The starting design is a nanobody of 113 residues, modelled against the sulfur reduction protein DsrE from a Candidatus Bathyarchaeota archaeon. All structures and binding effects here are computational predictions, with no experimental measurement behind them.

Target sequence: MVKILIVISKPPSSRVVDGFYITLGIVGEVEVNIILIDDGVYCAIRGQKGLNMPSVEDCIYSLYPEARVYAYKSSLVSRGVEPIEIVEIVKTIDEDEALKLIRSSEVIINI

Starting nanobody: QVQLQESGGGLVQPGGSLRLSCAASGTSSSLLAAGWYRQAPGKERELVASINIFSSAYYAESVEGRFTISRDNVKNTLYLQMNSLKPEDTAMYYCRDFFESSWGQGTQVTVSS

Here is the predicted structure of the unmutated complex.
Amino acid sequence: MVKILIVISKPPSSRVVDGFYITLGIVGEVEVNIILIDDGVYCAIRGQKGLNMPSVEDCIYSLYPEARVYAYKSSLVSRGVEPIEIVEIVKTIDEDEALKLIRSSEVIINI
Amino acid sequence: QVQLQESGGGLVQPGGSLRLSCAASGTSSSLLAAGWYRQAPGKERELVASINIFSSAYYAESVEGRFTISRDNVKNTLYLQMNSLKPEDTAMYYCRDFFESSWGQGTQVTVSS
């Protein structure tokens, strides 16, 4: 099965949410992992208000555990995001773990 | 558009059980991925349990082993079976349809001796 890594470096937006919806269409045919880096780590913050609007939190729970979301620790620390603020099922990973994820992936898609 | 109606809340003794229902109307594809949130007085709304598009369930640590989420695709209904209820489970419980991005009005659960 082809392994795809989706890299999200932008904060929450309709474009990011659309990327998650595209993931829904391919998960199960390919293995998909998602890594949040730089401003993309803001996508992992819990409790974002989205009355009648899709949220990244909704997308994360819609895919877990079949597609997993990782947040790069260095990006979280540099932005002052504490672990308690993050959606519980998003795994925080360090540089070594991120490199393993990248190296194990056959396709890398930046959003 | 989708409308969600929660029911099944009420007053129950500690150790008791309740089964919440969330009926979806307006589209046949609703509740494909959905969850239960709760909000206690003075607290933020928190996810309690979710069921994804593959029928995999997730539970918050505080309820794992006591609560069971399920879905009936024929009835377009999401359920939450709550066993071994504790006073700290007292909250307004809300259903959320993740794809339709909608909330129900909530159903009150009160666990009191």

Numbering runs sequentially along each chain, without an antibody scheme. The nanobody sits on the target helix bearing E57, D58, Y61 and S62, and on the neighbouring loops. Framework Y37 hydrogen-bonds to target E57, while binder L47, S50, Y58 and F98 gather around target Y61. CDR2 reaches target L24, V27 and E66. In CDR3, R96 forms a salt bridge with target D58, and S101 lies along target N52 to P54. Each step modifies the incumbent, the best design so far, and is compared with it.

## Step 1: S50I, F54V, R96Y, F98Y

If we introduce S50I, F54V, R96Y and F98Y, the model shows looser binding. Binder position 96 trades its salt bridge with target D58 for a hydrogen bond to target Y21. The shorter V54 loses target V27, and Y98 leaves target D58 and Y61 for P54 and S62. I50 gains contacts along the helix, but the pose shifts and binder Y37 releases target E57. The lost charge pair plausibly contributes.

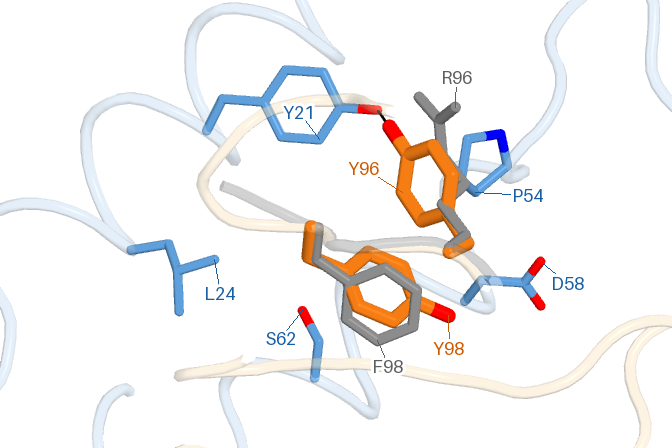
F98Y and R96Y near target Y21, P54, D58 and S62, with the old binder laid onto the new pose, old side chains gray, new ones orange and target residues blue. Throughout, dashed lines are the polar contacts of just the one model drawn; the text follows the consensus of the predictions, so the two can differ.

## Step 2: S50H, F98Y

Honestly, the S50H, F98Y mutant looks like a large setback in predicted binding. No reliable pose emerges. Both binder positions previously lay against target Y61, so an added imidazole and hydroxyl may crowd that ring or bury polar groups without partners.

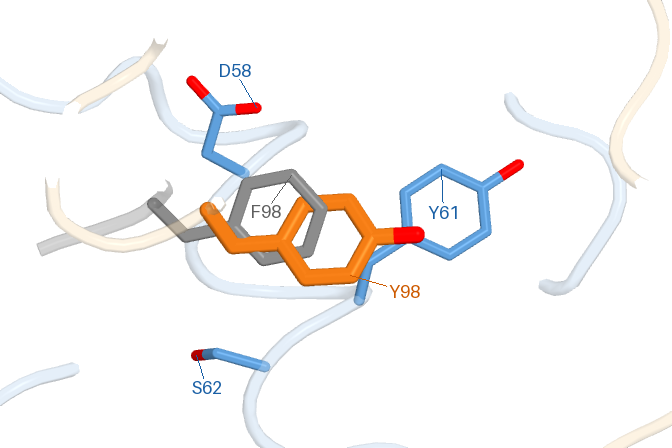
F98Y beside target D58, Y61 and S62.

## Step 3: F54H, Y58F, R96S, F99V

For the F54H, Y58F, R96S, F99V variant, we'd expect binding to be far weaker than the incumbent's. The model cannot place it with confidence. Binder F58 lacks the hydroxyl that bonded to target E88, and S96 lacks the charge that paired with target D58. The rings against target V27 and L24 also change, so the blame cannot be assigned.

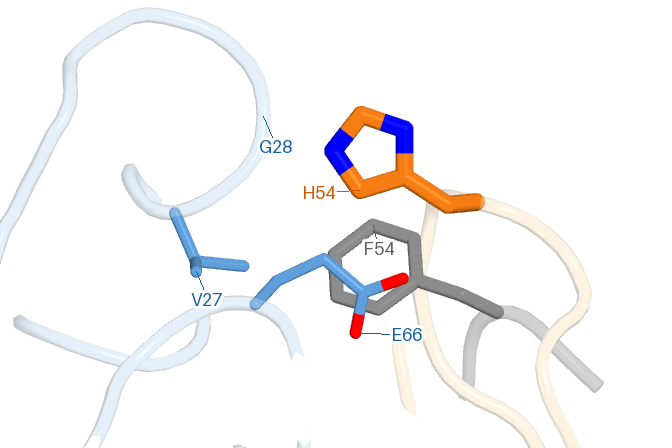
F54H beside target V27, G28 and E66.

## Step 4: A33T, N52S, E100T

If A33T, N52S and E100T go ahead, the incumbent is predicted to remain the better binder by far. The variant has no dependable pose. Binder A33 in CDR1 rested on target S62, where a branched threonine may not fit. Binder N52 bonded to target E66 and the Y64 backbone, while E100 had no steady contact.

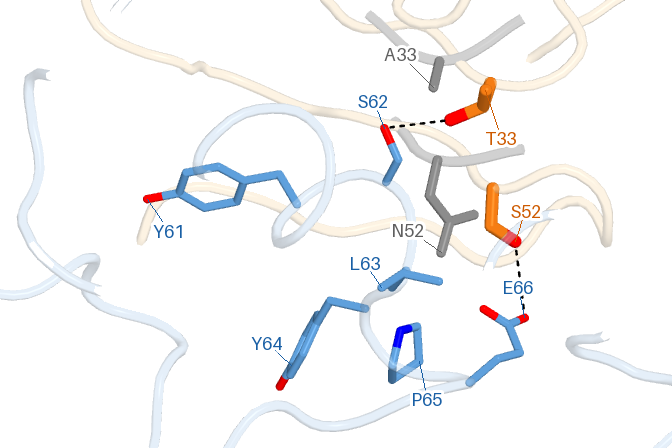
N52S and A33T along target Y61 to E66.

## Step 5: N52S, S55G, S101G

The N52S, S55G, S101G change helps predicted binding. Binder S52 keeps only the hydrogen bond to target E66, and neighbouring I53 gains a backbone bond with target S62. Binder G101 bonds backbone to backbone with target N52 and M53. Position 55 has no steady contact either way. Smaller residues may let the main chains approach more closely, and N52S alone seems unlikely to explain step 4. All three substitutions are carried forward.

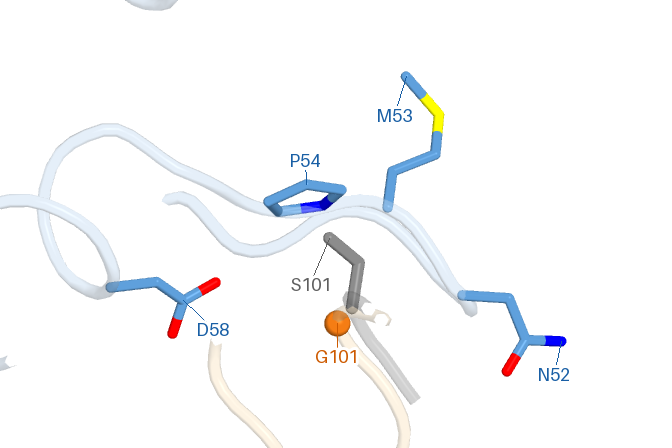
S101G beside target N52, M53, P54 and D58.

## Step 6: S52Y, S56H, Y58L

If we introduce S52Y, S56H and Y58L, we see much looser binding in the model. Its placement becomes uncertain. Bulky rings replace the binder serines that bonded to target E66. Leucine also lacks the flat face and hydroxyl that binder Y58 presented to target Y61, Y64, I89 and E88. Either loss could unseat CDR2.

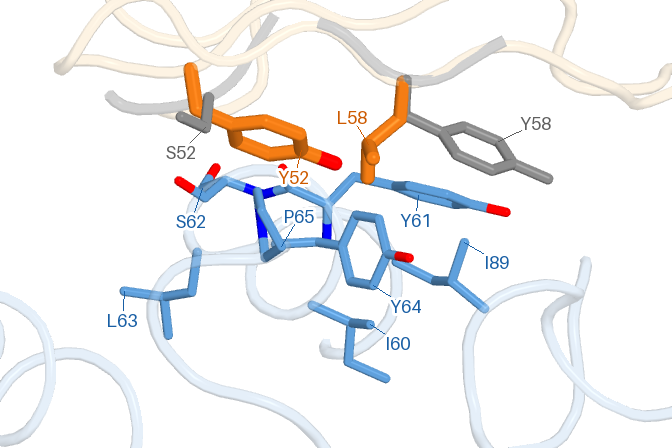
S52Y and Y58L near target Y61 to P65 and I89, with the variant laid onto the earlier pose.

## Step 7: S56A, Y58R, F98L

Honestly, the S56A, Y58R, F98L mutant looks far worse in the prediction. No trustworthy complex forms. Binder A56 has no hydroxyl for target E66, and both aromatic rings against target Y61 disappear. Arginine could in principle pair with target E88, but nothing suggests that it compensates.

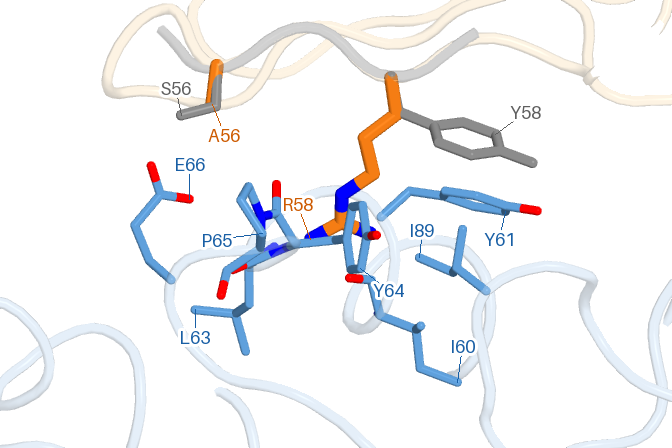
Y58R and S56A near target Y61, Y64, P65, E66 and I89, with the variant laid onto the earlier pose.

## Step 8: S50I, E100T

For the S50I, E100T variant, we'd expect stronger binding than the incumbent's. Binder I50 lies against target Y61 as serine did, and position 100 only grazes target N52 to P54 before and after. Binder S52 moves toward target S62 and Y64, bonding to the latter's backbone, while bonds to target E57 and E66 lapse. These contacts do not readily explain the gain, though shedding a negative charge may suit this acidic site. Both substitutions are kept.

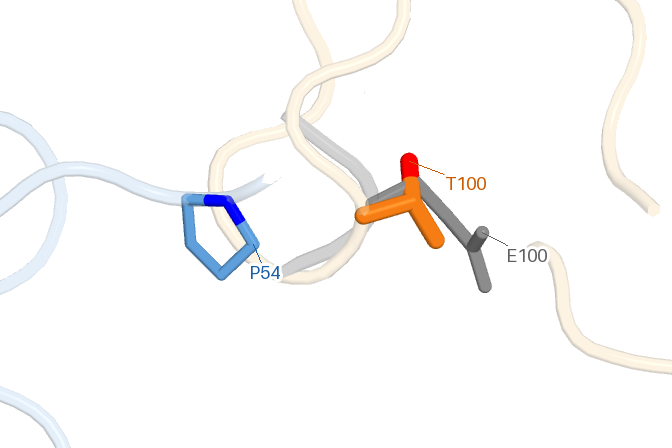
E100T near target P54.

## Step 9: I53P, T100S, S102R

If I53P, T100S and S102R go ahead, the incumbent should be much the better binder in the model. The pose is left unresolved. Binder I53 touched target L24 and shared a backbone bond with target S62. Proline lacks an amide hydrogen and restricts the loop, making it a likelier culprit than the peripheral CDR3 substitutions.

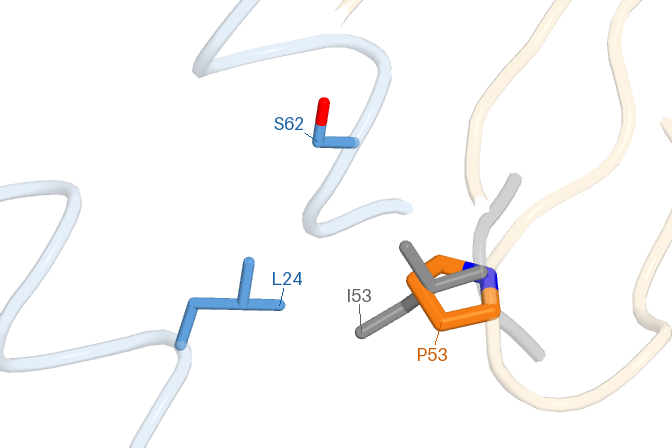
I53P beside target L24 and S62.

## Step 10: F54L, A57P, G101S

The F54L, A57P, G101S change badly hurts predicted binding. Binder L54 keeps target V27 and E66 but loses L63, and P57 gives up a faint touch on target Y64. Binder S101 bonds to target D58, while S52 and S56 regain target E66. The contacts hardly account for such a drop, although proline might distort the strand bearing binder Y58.

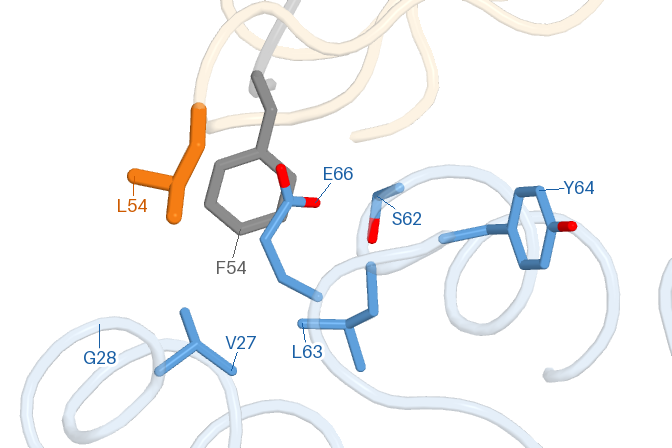
F54L near target V27, L63 and E66.

## Step 11: S52I, R96N, F99L

If we introduce S52I, R96N and F99L, computed binding loosens sharply. The nanobody finds no convincing position. Binder I52 cannot supply serine's hydrogen bond to the target Y64 backbone, and L99 shortens the side chain that met target L24. Neutral N96 cannot replace arginine's salt bridge with target D58 and may be too short to reach the target M53 backbone.

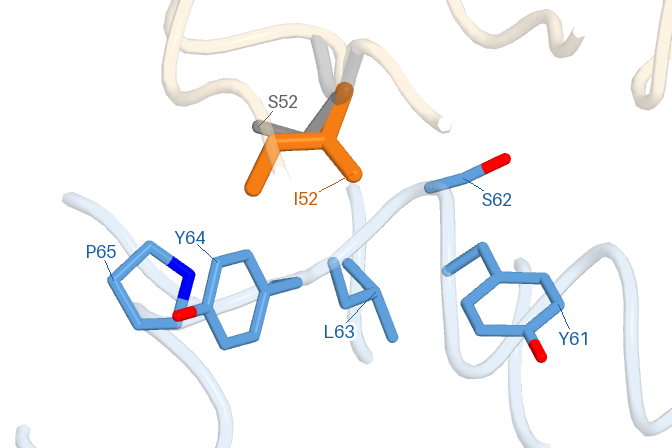
S52I along target Y61 to P65, with the variant laid onto the earlier pose.

## Step 12: I53S, F54S, S102N

Honestly, the I53S, F54S, S102N mutant looks like a long way backward for predicted affinity. Its docking is unreliable. Binder I53 and F54 covered target L24, V27 and L63, and serines probably leave that hydrophobic patch bare. Binder S102 only brushed target N52.

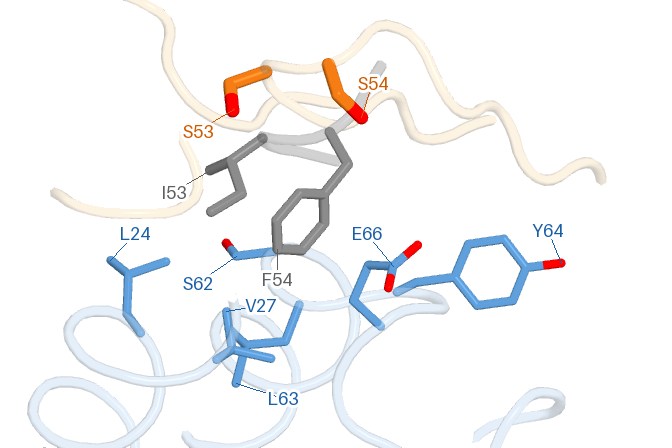
F54S and I53S near target L24, V27, L63 and E66, with the variant laid onto the earlier pose.

## Step 13: I50S, T100D, G101S

For the I50S, T100D, G101S variant, we'd expect weaker binding than the incumbent's. Binder S50 still meets target Y61, S101 bonds to the target M53 backbone, and D100 has no steady contact. Bonds to target E57 and E66 return as binder S52 leaves target S62 and Y64. Restoring negative charge at position 100 may be costly, consistent with step 8, but position 50 changes both times too.

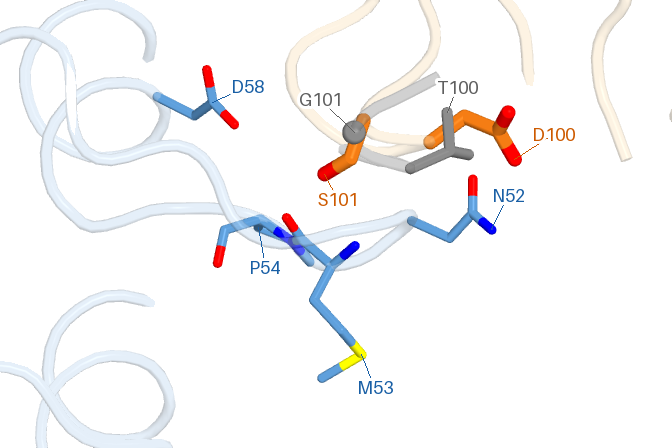
G101S and T100D near target N52, M53, P54 and D58.

## Step 14: F54L, F99L

If F54L and F99L go ahead, the incumbent is predicted to be roughly matched as a binder. Binder L54 retains target V27 and E66 without L63, while L99 merely skims the surface where phenylalanine pressed on target L24. Binder S52 and S56 bond to target E66 again. Neither ring appears essential, which points toward the other substitutions in steps 10 and 11. The incumbent stays.

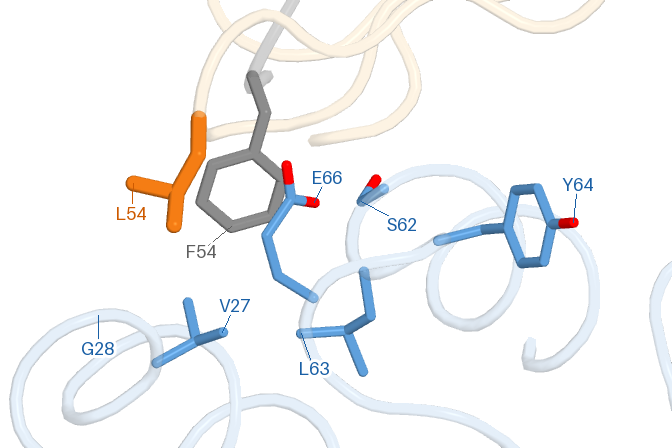
F54L beside target V27, L63 and E66.

## Step 15: I50S, I53Q, F54L, F99L

The I50S, I53Q, F54L, F99L change improves predicted binding. Binder Q53 replaces hydrophobic contact with a hydrogen bond to the target L24 backbone, keeping its backbone bond with target S62. Binder S50 stays on target Y61, L54 covers target V27, and L99 remains marginal. Bonds to target E57 and E66 are restored. Since the leucines alone were neutral, the gain seems to involve I53Q, I50S or both, with glutamine's new bond an attractive explanation. All four are carried forward.

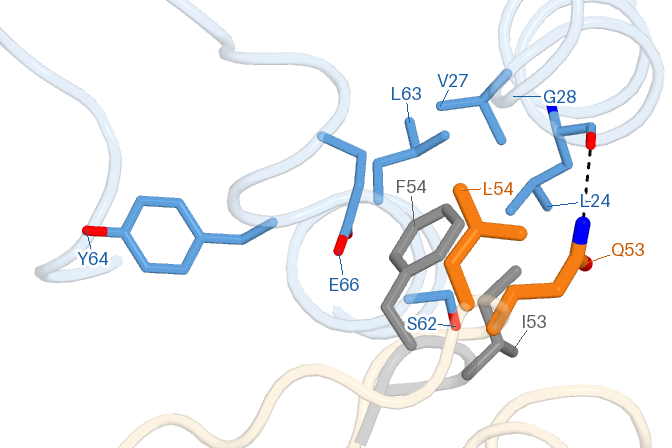
F54L and I53Q near target L24, V27, S62 and E66.

## Step 16: S52N, L54G

If we introduce S52N and L54G, the prediction is far looser binding. Binder N52 recovers its original contacts with target S62 and the Y64 backbone, while still bonding to target E66. However, G54 has no side chain to cover target V27, and binder Q53 loses its bonds to target L24 and S62. The tip of CDR2 probably loses more than asparagine supplies.

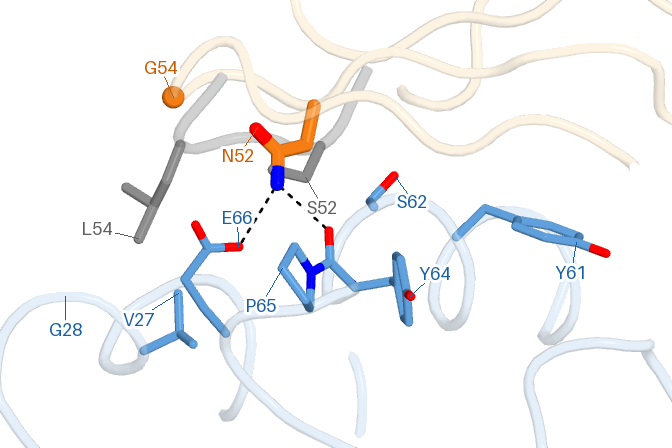
S52N and L54G near target V27, S62, Y64 and E66.

## Step 17: Q53H, S56N, R96W, L99Q

Honestly, the Q53H, S56N, R96W, L99Q mutant looks like a major loss in modelled binding. No pose is credible. Tryptophan puts a large neutral ring where binder R96 paired with target D58. The binder side chains bonding to target E66 and the L24 backbone also change shape, while L99 had little contact to lose.

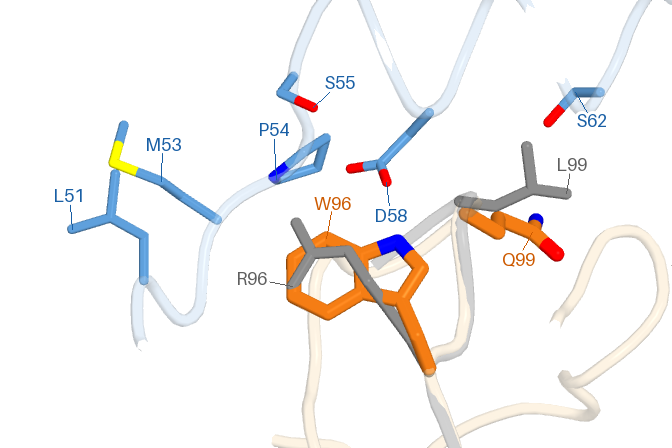
R96W and L99Q near target M53, P54, D58 and S62, with the variant laid onto the earlier pose.

## Step 18: L54Y, Y58S, R96K, G101S

For the L54Y, Y58S, R96K, G101S variant, we'd expect far weaker binding than the incumbent's. The model settles on no clear arrangement. Binder K96 keeps the charge but may not span target D58 and the M53 backbone as arginine does. Binder S58 removes the ring against target Y61, Y64 and I89, so lysine cannot be judged alone. Positions 54 and 101 also add bulk near target V27 and M53.

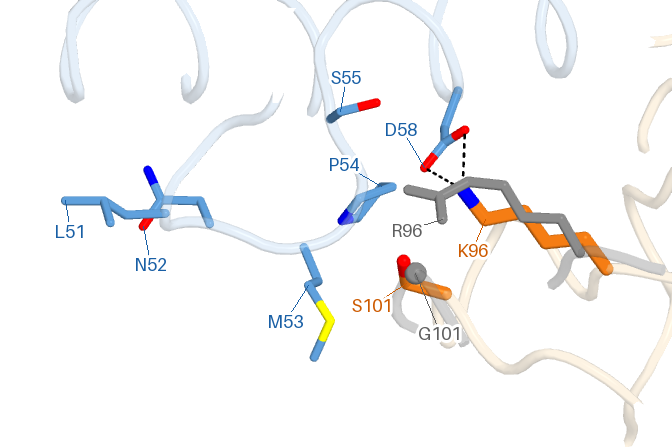
R96K and G101S along target L51 to S55 and D58.

## The final design

The best design is that of step 15, predicted to bind far better than the start, with a confident interface. It carries N52S, I53Q, F54L, S55G, F99L, E100T and S101G. Its framework E44 also forms a salt bridge with target R46.

Final nanobody: QVQLQESGGGLVQPGGSLRLSCAASGTSSSLLAAGWYRQAPGKERELVASISQLGSAYYAESVEGRFTISRDNVKNTLYLQMNSLKPEDTAMYYCRDFLTGSWGQGTQVTVSS

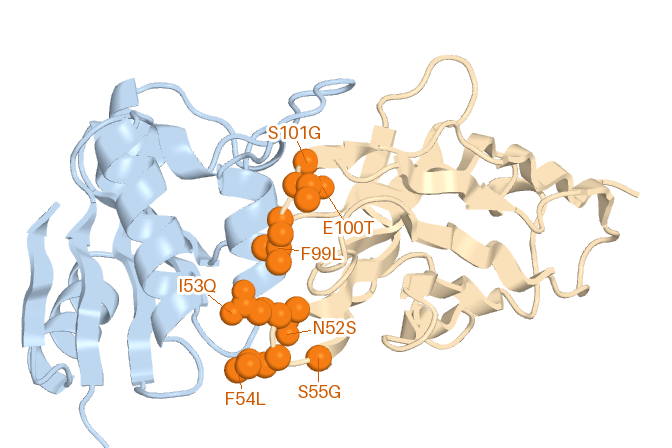
The final complex, with the target pale blue, the binder pale orange and side chains that differ from the start as orange spheres.

## What this target wants

The predictions favor arginine at binder position 96 against target D58, tyrosine at 58 against target Y61, Y64, E88 and I89, and phenylalanine at 98 against target D58 and Y61. Every variant replacing one of these fares worse, though always alongside other substitutions. Binder A33, Y37 and L47 complete the grip on the helix.

In CDR2, they favor serines at 52 and 56 for target E66, glutamine at 53 for the target L24 backbone, and leucine or phenylalanine at 54 over target V27. Position 50 accepts serine or isoleucine, and 99 phenylalanine or leucine. Neutral threonine at 100 and glycines at 55 and 101 accompany gains without being isolated.

The predictions argue against prolines in CDR2, bulky residues at 52, very small ones at 54 and, more tentatively, negative charge at 100.